The target is the TfoX N-terminal domain-containing protein.

Target sequence: MSMPRPDEEMKQFFAAVMPSDPHIHIRPMFGNLAGFINGNMFVGLYGQQIFIRLPEDERSRLVEQEGASLFSPMPGKPMKEYVTLPEQWRETPDTITTWIEQSLQWVSAMPEKIPAKKKPSTKKSKDV

Starting antibody Fv: VH: QVQLVQSGAEVKKPGASVKVSCKASGYTSKFYVMNWMRQAPGQGLEWMGWIFALNSDITYADKFQGRVTFTLDTSISTAYMELSRLRSDDTAVYYCARIDFGPKPDAYYWGQGTLVTVSS VL: DVVMTQSPLSLPVTLGQPASISCRSSQSLLHFFGPQVLHWYLQKPGQSPQLLIYLASNRDSGVPDRFSGSGSGTDFTLKISRVEAEDVGVYYCMQNFDDRATFGQGTKLEIK

Predicted complex (target, then binder):
Amino acid sequence: MSMPRPDEEMKQFFAAVMPSDPHIHIRPMFGNLAGFINGNMFVGLYGQQIFIRLPEDERSRLVEQEGASLFSPMPGKPMKEYVTLPEQWRETPDTITTWIEQSLQWVSAMPEKIPAKKKPSTKKSKDV
Amino acid sequence: QVQLVQSGAEVKKPGASVKVSCKASGYTSKFYVMNWMRQAPGQGLEWMGWIFALNSDITYADKFQGRVTFTLDTSISTAYMELSRLRSDDTAVYYCARIDFGPKPDAYYWGQGTLVTVSS
Amino acid sequence: DVVMTQSPLSLPVTLGQPASISCRSSQSLLHFFGPQVLHWYLQKPGQSPQLLIYLASNRDSGVPDRFSGSGSGTDFTLKISRVEAEDVGVYYCMQNFDDRATFGQGTKLEIK
Repeated sequence: MSMPRPDEEMKQFFAAVMPSDPHIHIRPMFGNLAGFINGNMFVGLYGQQIFIRLPEDERSRLVEQEGASLFSPMPGKPMKEYVTLPEQWRETPDTITTWIEQSLQWVSAMPEKIPAKKKPSTKKSKDV
Repeated sequence: QVQLVQSGAEVKKPGASVKVSCKASGYTSKFYVMNWMRQAPGQGLEWMGWIFALNSDITYADKFQGRVTFTLDTSISTAYMELSRLRSDDTAVYYCARIDFGPKPDAYYWGQGTLVTVSS
Repeated sequence: DVVMTQSPLSLPVTLGQPASISCRSSQSLLHFFGPQVLHWYLQKPGQSPQLLIYLASNRDSGVPDRFSGSGSGTDFTLKISRVEAEDVGVYYCMQNFDDRATFGQGTKLEIK
């Protein structure tokens, strides 16, 4: 399978629009990036697309009124709870950050998702 | 092409600590993951964990949690692995290995290895 | 952690004959982006490991086409259509599905 890949500029852009919350974990994902809170994915970069996780009413509004689309990395199989943000919002990066923060707030309220047998990290890595 | 050069072989006594360095040459950005592996004599490869240069996020393998520390000095493109409270069964070749986030995904660039010998 | 089990652990092969190595994971390696998060490495005698196959079926640049990877979910196979002397070494499968890499035990390929 051929996966899209962001160039360096797009990765830098994604990092710049992320909220600065120290509990967010950004992780590599096949040349792409994803953001997690409490083990739950809420945001990511897939090629040139930024996607976020949102409740249905906000997803519907973005798709119907703002030019967002369903996030479907596998054709014909959109991922539940996710939308791809409008490409033109790259010209207004604060808009992207605002919506990432909305996703963060919603997903932060979800139960912690612990990978198989992995203990949650209690160490703060700010000091390195 | 990125190359990884590790510090030289070390001989340590049980109970000591060792700090292995891994310097990247060539172009690097903060969008890389440095993995650490080891291989005891005649044994297979064992993953110790990784550090993500962008935000210094770290994951340690469970076996090494509490004994291993990863750090970065991005000003000199160097990663460090420190293993404390050494035992004789920590004798191994220690490797750093970097995942390239650029146009060639999931490819590891391996250092040459650093032999750490723990003996009394 | 995801357990990776290789079979066989020792693989003596006649020069010019095919070889096959199996790798099984304790959980599915199918990522929601679509790829199978399974990689194959060769460690030749006295060398660092070298990437052969990434994401189950993709040959790294410079890897001869006699090497191929296949499989999905939990069952994966590395095949060498015609073993050459330079193929001697230890073969490892590795997964890094959730950023926590684990290796199979290794398969030592030898010319008999």

All structures and effects described here were predicted by computation, and no binding was measured.

## Candidate 1: H:F52S and H:D106W

The first candidate combined H:F52S with H:D106W (H: and L: mark the sequentially numbered heavy and light chains; target residues have no prefix). H:Phe52 in CDR-H2 lay against Ile26, Pro28 and Leu33, while H:Asp106 in CDR-H3 had no stable contact. In this variant, the binder's predicted hold on the target was weaker, and the starting design remained the parent.

H:Ser52 only grazed Ile26, although H:Trp106 reached Phe30 and H:Pro105 met Gly31. Losing the ring's nonpolar contacts may have outweighed these additions, but the edits were not separated.

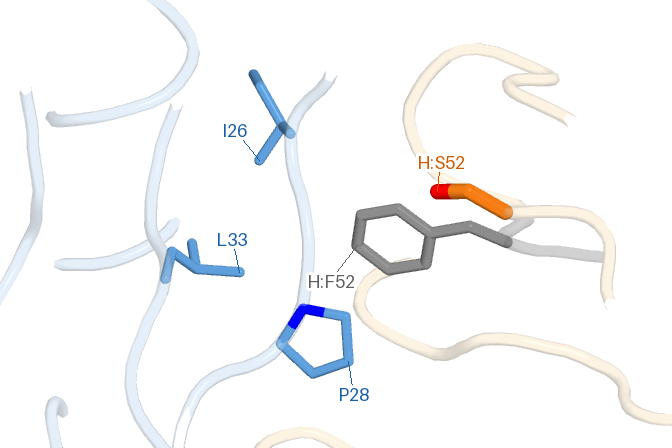
H:F52S, with the old side chain in gray, the new one in orange, and target residues Ile26, Pro28 and Leu33 in blue. The close-ups each come from a single predicted structure, whose polar contacts are dashed; the discussion ignores those that don't recur across predictions.

## Candidate 2: H:F31N

H:F31N replaced a CDR-H1 ring that rested on helical Glu8, Lys11, Gln12 and Ala15 and on the strand residue Leu33. With this edit, predicted binding weakened sharply.

The variant could not be placed reliably on the target. A small polar amide was probably a poor substitute for a broad hydrophobic face spanning helix and strand.

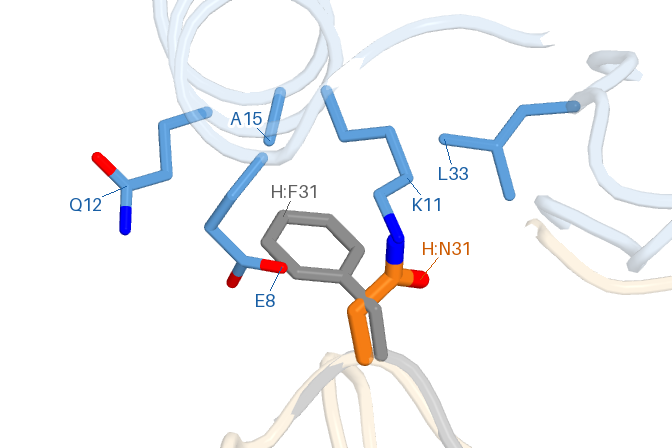
H:F31N laid onto the parent's pose, beside Glu8, Lys11, Gln12, Ala15 and Leu33.

## Candidate 3: H:F31I and H:L54I

H:F31I exchanged the same ring for a branched aliphatic group, and H:L54I altered a CDR-H2 residue touching Ile26. Carrying both, the binder was expected to be far weaker than the parent.

Again, no dependable pose emerged. Hydrophobicity alone may not suffice at H:31, although the second edit could have shared in the loss.

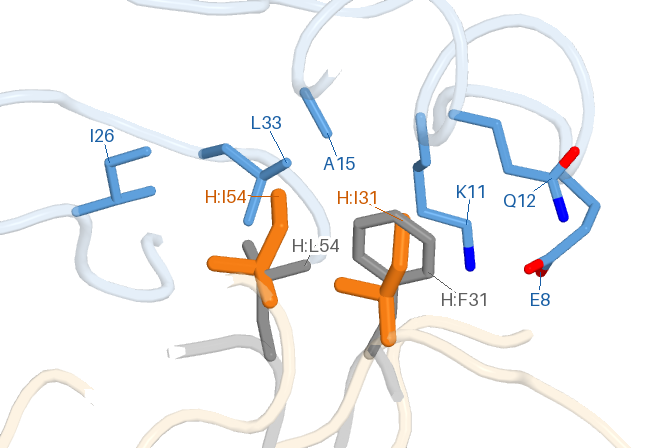
H:F31I and H:L54I with Glu8, Lys11, Gln12, Ala15, Ile26 and Leu33.

## Candidate 4: L:V37A

L:V37A trimmed a CDR-L1 side chain that touched Phe30 in a target loop. Relative to the parent, the edit raised predicted affinity, and it was carried forward.

L:Ala37 still touched Phe30, the pose shifted, and L:Phe33 gained a contact with Asn32. The smaller side chain may have let the two loops settle together more comfortably.

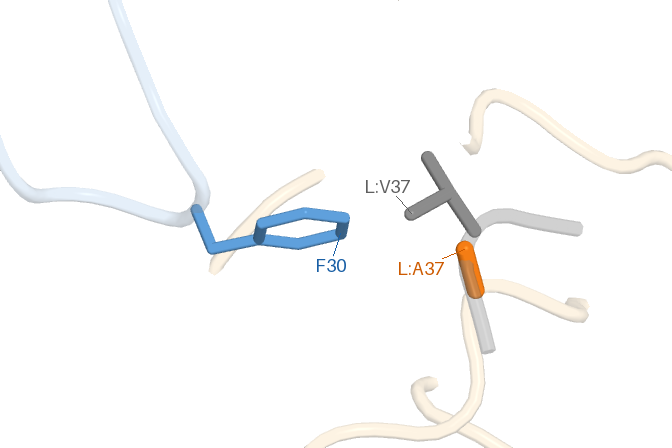
L:V37A beside the target's Phe30.

## Candidate 5: H:F31R

In the new parent, H:Phe31 contacted Glu8, Lys11, Gln12 and Leu33, and H:F31R put a positive charge in its place. In this variant, the modelled hold on the target was much weaker.

H:Arg31 formed a salt bridge with Glu8 and touched Gln12, but lay close to the likewise positive Lys11. The binder moved, losing the hydrogen bond from H:Ser29 to Glu8 and the contact between H:Pro105 and Arg5. Like the asparagine and isoleucine variants, this suggested a need for the ring's flat surface, which an ion pair did not replace.

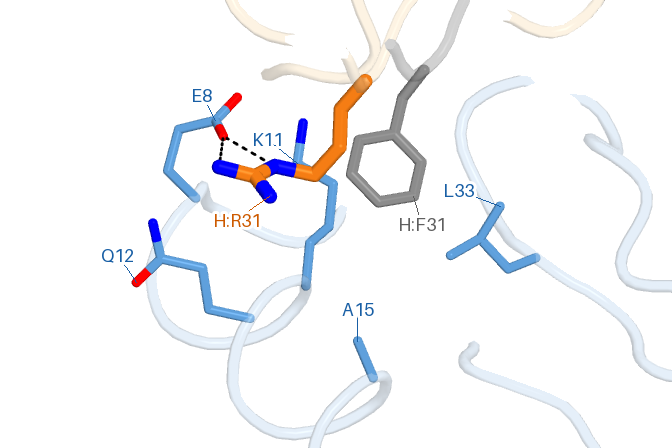
H:F31R among Glu8, Lys11, Gln12, Ala15 and Leu33.

## Candidate 6: H:F101L

H:F101L changed a CDR-H3 residue that lay against Pro28 and Gly31 and made a backbone hydrogen bond with Lys11. With this edit, predicted binding improved, and the candidate became the parent.

H:Leu101 lacked that hydrogen bond but kept both packing partners and added Leu33. H:Trp50 also reached Pro28, while H:Pro105 left Arg5. Leucine plausibly fitted this nonpolar patch more easily than the larger, rigid ring.

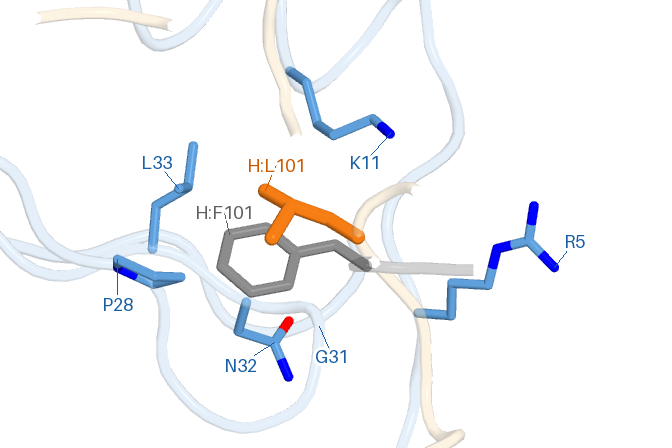
H:F101L with Arg5, Lys11, Pro28, Gly31, Asn32 and Leu33.

## Candidate 7: H:S29R and L:L55K

H:S29R replaced a CDR-H1 serine hydrogen-bonded to Glu8, and L:L55K replaced a CDR-L2 leucine resting on Phe30. Against the parent, the pair lowered computed affinity and was not kept.

H:Arg29 found no lasting partner, while L:Lys55 still touched Phe30 but sat near Arg5. In the altered pose L:His31 met Met29, but H:Phe31 lost Leu33 and L:Phe33 lost its backbone hydrogen bond with Tyr46. Charge repulsion and the missing serine bond could each have contributed.

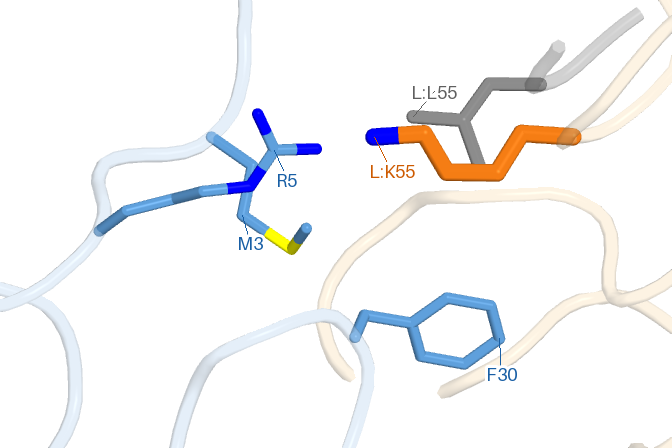
L:L55K near Met3, Arg5 and Phe30.

## Candidate 8: H:F52P

H:F52P substituted proline for the ring covering Ile26, Arg27, Pro28 and Leu33. The variant's predicted hold on the target was far weaker.

H:Pro52 made no persistent contact. As the binder shifted, H:Phe31 lost Glu8 and Gln12 and H:Trp50 lost Pro28, although L:His31 gained Met29. Like serine, proline probably could not cover the strand surface, and its constrained backbone may also have distorted CDR-H2.

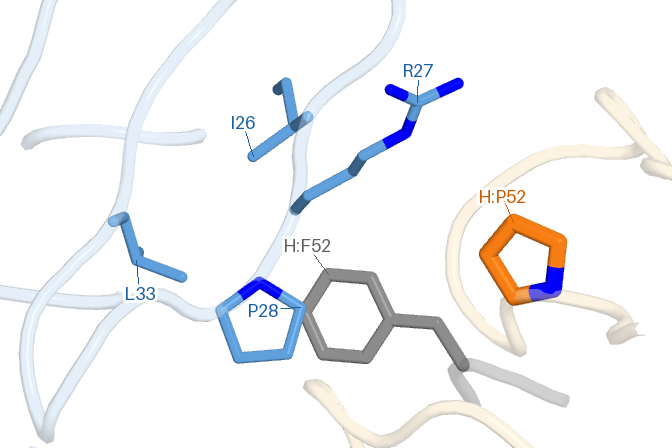
H:F52P facing Ile26, Arg27, Pro28 and Leu33.

## Candidate 9: L:G34M

L:G34M added a long side chain to a CDR-L1 glycine that only brushed Met74. Carrying it, the binder was predicted to be much weaker than the parent.

L:Met34 lay against Phe30, and the changed pose gave H:Asp106 a salt bridge with Arg5. However, L:Pro35 lost Phe30, and L:Phe33 lost both Asn32 and its backbone hydrogen bond with Tyr46. Glycine's small size or backbone freedom probably helped its neighbors take up their positions.

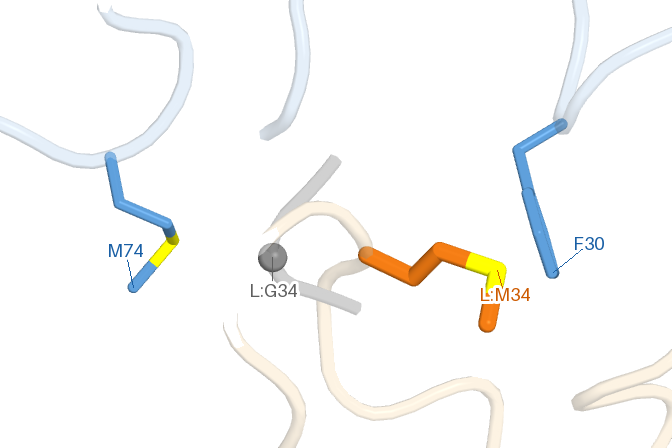
L:G34M with Phe30 and Met74.

## Candidate 10: H:L101D and L:P35I

H:L101D placed a carboxylate where leucine had touched Pro28, Gly31 and Leu33, while L:P35I replaced a CDR-L1 proline contacting Met3 and Phe30. Taking the parent as baseline, the pair raised predicted affinity, and both edits passed into the next parent.

H:Asp101 traded the nonpolar contacts for a salt bridge with Arg5. L:Ile35 kept proline's partners and added Met1. The pose changed, bringing L:His31 to Met29 and L:Phe33 to Phe30, while L:Phe33 gave up Phe51, Phe71 and its backbone bond with Tyr46. Either the ion pair or the wider reach of isoleucine could have helped, and this candidate alone could not distinguish them.

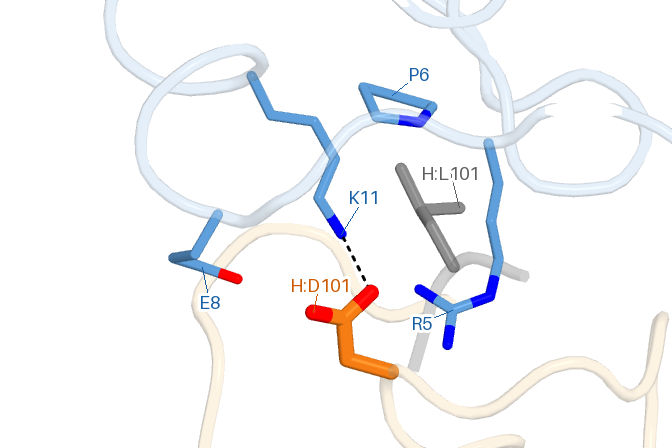
H:L101D near Arg5, Pro6, Glu8 and Lys11, with the earlier binder laid onto the new pose.

## Candidate 11: H:S29R and L:F32S

H:S29R again removed the serine bonded to Glu8, now alongside L:F32S, which removed a CDR-L1 ring lying among Met29, Met41 and Met79. In this variant, the computed hold on the target was weaker.

H:Arg29 touched Glu8 without the hydrogen bond, and L:Ser32 merely skimmed Met74 and Met79. L:Phe33 exchanged Phe30 and Asn32 for Phe71 and Met79, and L:His31 lost Met29. Polarizable methionine side chains pair well with aromatic rings, so the lost ring was a plausible cause, though neither edit was examined alone.

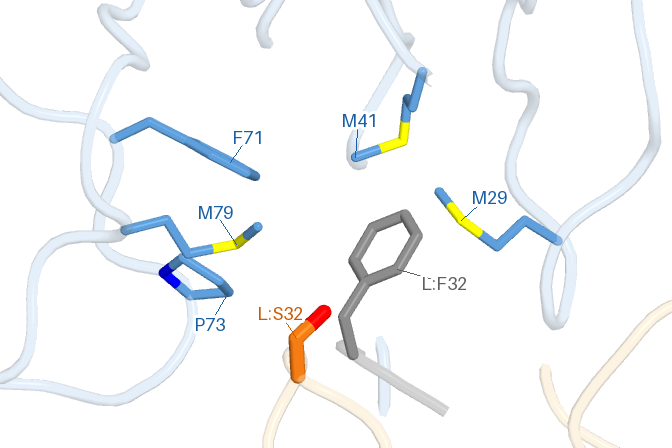
L:F32S among Met29, Met41, Phe71, Pro73 and Met79.

## Candidate 12: L:F33D and L:S57N

L:F33D replaced a ring touching Met3, Met29, Phe30, Asn32, Tyr46 and Pro73, and L:S57N changed a CDR-L2 residue with no regular target contact. With these edits, predicted binding weakened greatly.

L:Asp33 retained only Tyr46 and Pro73, and L:Asn57 remained unengaged. L:Phe32 gained Pro73, but the salt bridge from H:Asp101 to Arg5 disappeared. A short, charged group in largely hydrophobic surroundings seemed the likelier cause, although an effect of L:S57N could not be excluded.

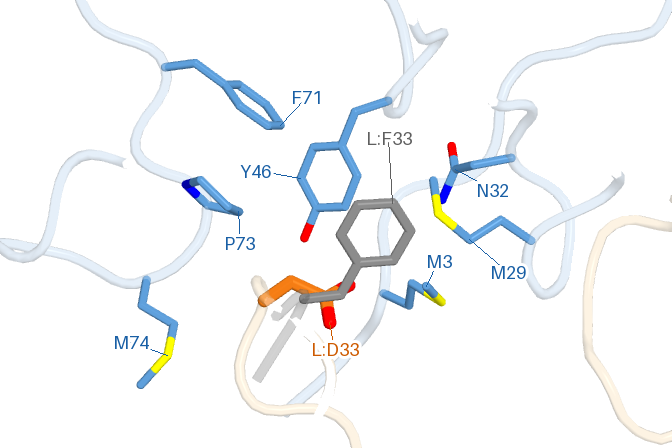
L:F33D with Met3, Met29, Asn32, Tyr46, Phe71, Pro73 and Met74.

## Candidate 13: H:D101L

H:D101L restored leucine in place of the aspartate paired with Arg5, leaving L:Ile35 intact. Carrying this edit, the binder was expected to bind about as well as the parent, which was retained.

In a shifted pose, H:Leu101 contacted Pro28, Gly31 and Leu33 and made a backbone hydrogen bond with Lys11, while H:Phe31 lost Ala15 and L:Leu55 lost Phe30. Packing and ion pairing thus appeared to be comparable options at H:101, which pointed to L:P35I as the main source of the gain in candidate 10.

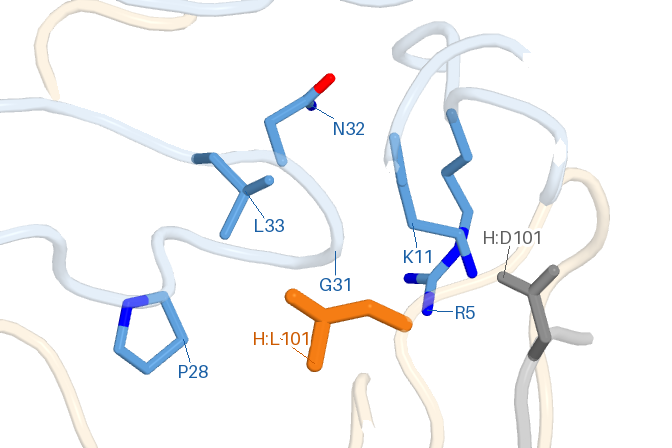
H:D101L with Arg5, Lys11, Pro28, Gly31, Asn32 and Leu33, the parent laid onto the new pose.

## Candidate 14: H:F52I

H:F52I put an aliphatic side chain in place of the ring on Ile26, Arg27, Pro28 and Leu33. Compared with the parent, it lowered modelled affinity by a wide margin.

H:Ile52 kept only Arg27 and Pro28. The binder moved, H:Phe31 lost Ala15 and Leu33, and H:Asn55 exchanged its hydrogen bond to the Ile26 backbone for simple packing. New contacts, from H:Leu54 to Ala15 and a backbone hydrogen bond between H:Phe31 and Lys11, apparently did not compensate. Together with serine and proline, isoleucine suggested that this site needed the ring's reach and shape.

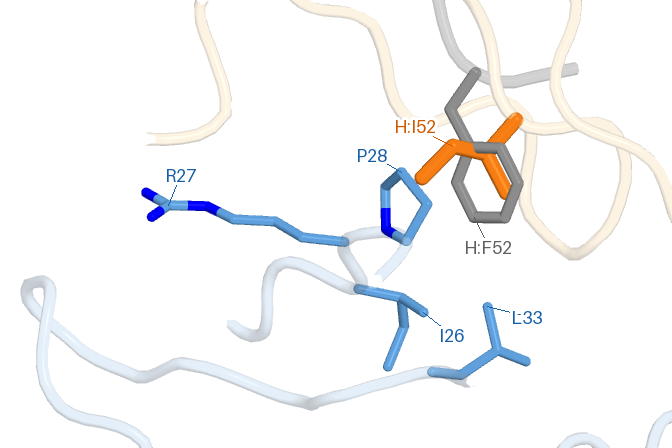
H:F52I beside Ile26, Arg27, Pro28 and Leu33.

## Candidate 15: H:Y27R and H:W50N

H:Y27R replaced a CDR-H1 tyrosine hydrogen-bonded to Glu8, and H:W50N replaced a CDR-H2 tryptophan lying against Arg27 and Pro28. In this variant, the predicted hold on the target was essentially unchanged, and the parent was kept.

Neither new residue engaged the target consistently, and H:Asp101 lost its salt bridge with Arg5. The contacts did not explain why these losses cost so little.

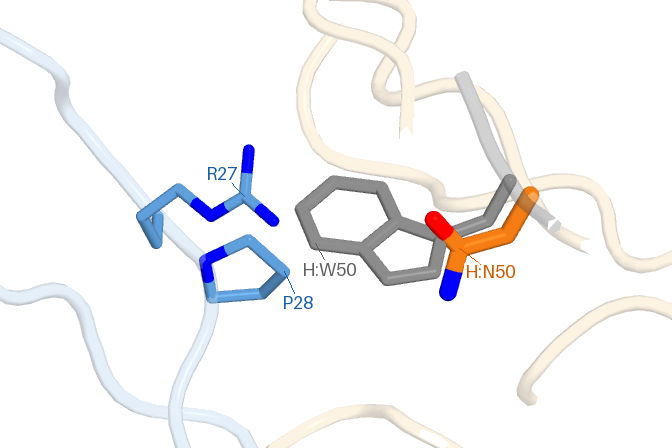
H:W50N beside Arg27 and Pro28.

## The resulting design and the target's preferences

Candidate 10 was the best design overall and was predicted to bind far better than the start, from which it differed by H:F101D, L:P35I and L:V37A.

Final sequence: VH: QVQLVQSGAEVKKPGASVKVSCKASGYTSKFYVMNWMRQAPGQGLEWMGWIFALNSDITYADKFQGRVTFTLDTSISTAYMELSRLRSDDTAVYYCARIDDGPKPDAYYWGQGTLVTVSS VL: DVVMTQSPLSLPVTLGQPASISCRSSQSLLHFFGIQALHWYLQKPGQSPQLLIYLASNRDSGVPDRFSGSGSGTDFTLKISRVEAEDVGVYYCMQNFDDRATFGQGTKLEIK

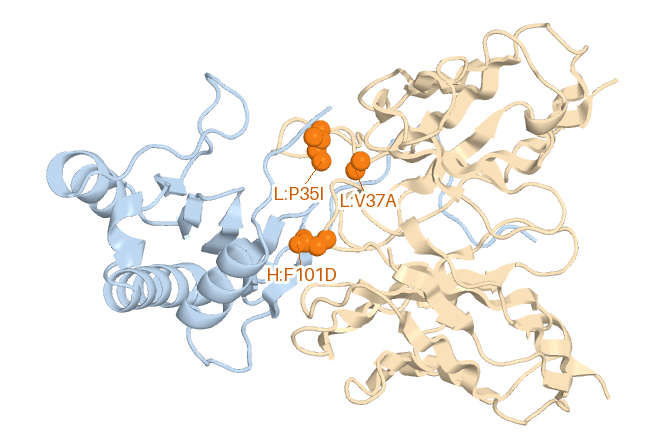
The final complex, with the target in pale blue, the binder in pale orange and the side chains that differ from the start as orange spheres.

The predictions favored an interface carried by aromatic rings. The clearest cases were H:Phe31, between the target's helix and Leu33, and H:Phe52, over Ile26 to Pro28, where polar and aliphatic replacements alike appeared only in variants with weaker predicted binding. Paired edits suggested similar roles for L:Phe32 among the methionines and L:Phe33 beside Tyr46 and Pro73.

Around the target's Phe30, the predictions favored glycine at L:34, a larger hydrophobic residue such as isoleucine at L:35, and a small alanine at L:37. H:101 accepted either leucine against the Pro28 patch or aspartate opposite Arg5. H:Tyr27 and H:Trp50 appeared replaceable, whereas H:Ser29 at Glu8 and H:Phe31's other neighbors were not examined singly.

The predictions disfavored removing the four phenylalanine rings or adding bulk at L:34 and, less certainly, placing arginine at H:29 or positive charge near Arg5 or Lys11. A new salt bridge did not rescue predicted binding when the aromatic contacts of H:Phe31 were sacrificed for it.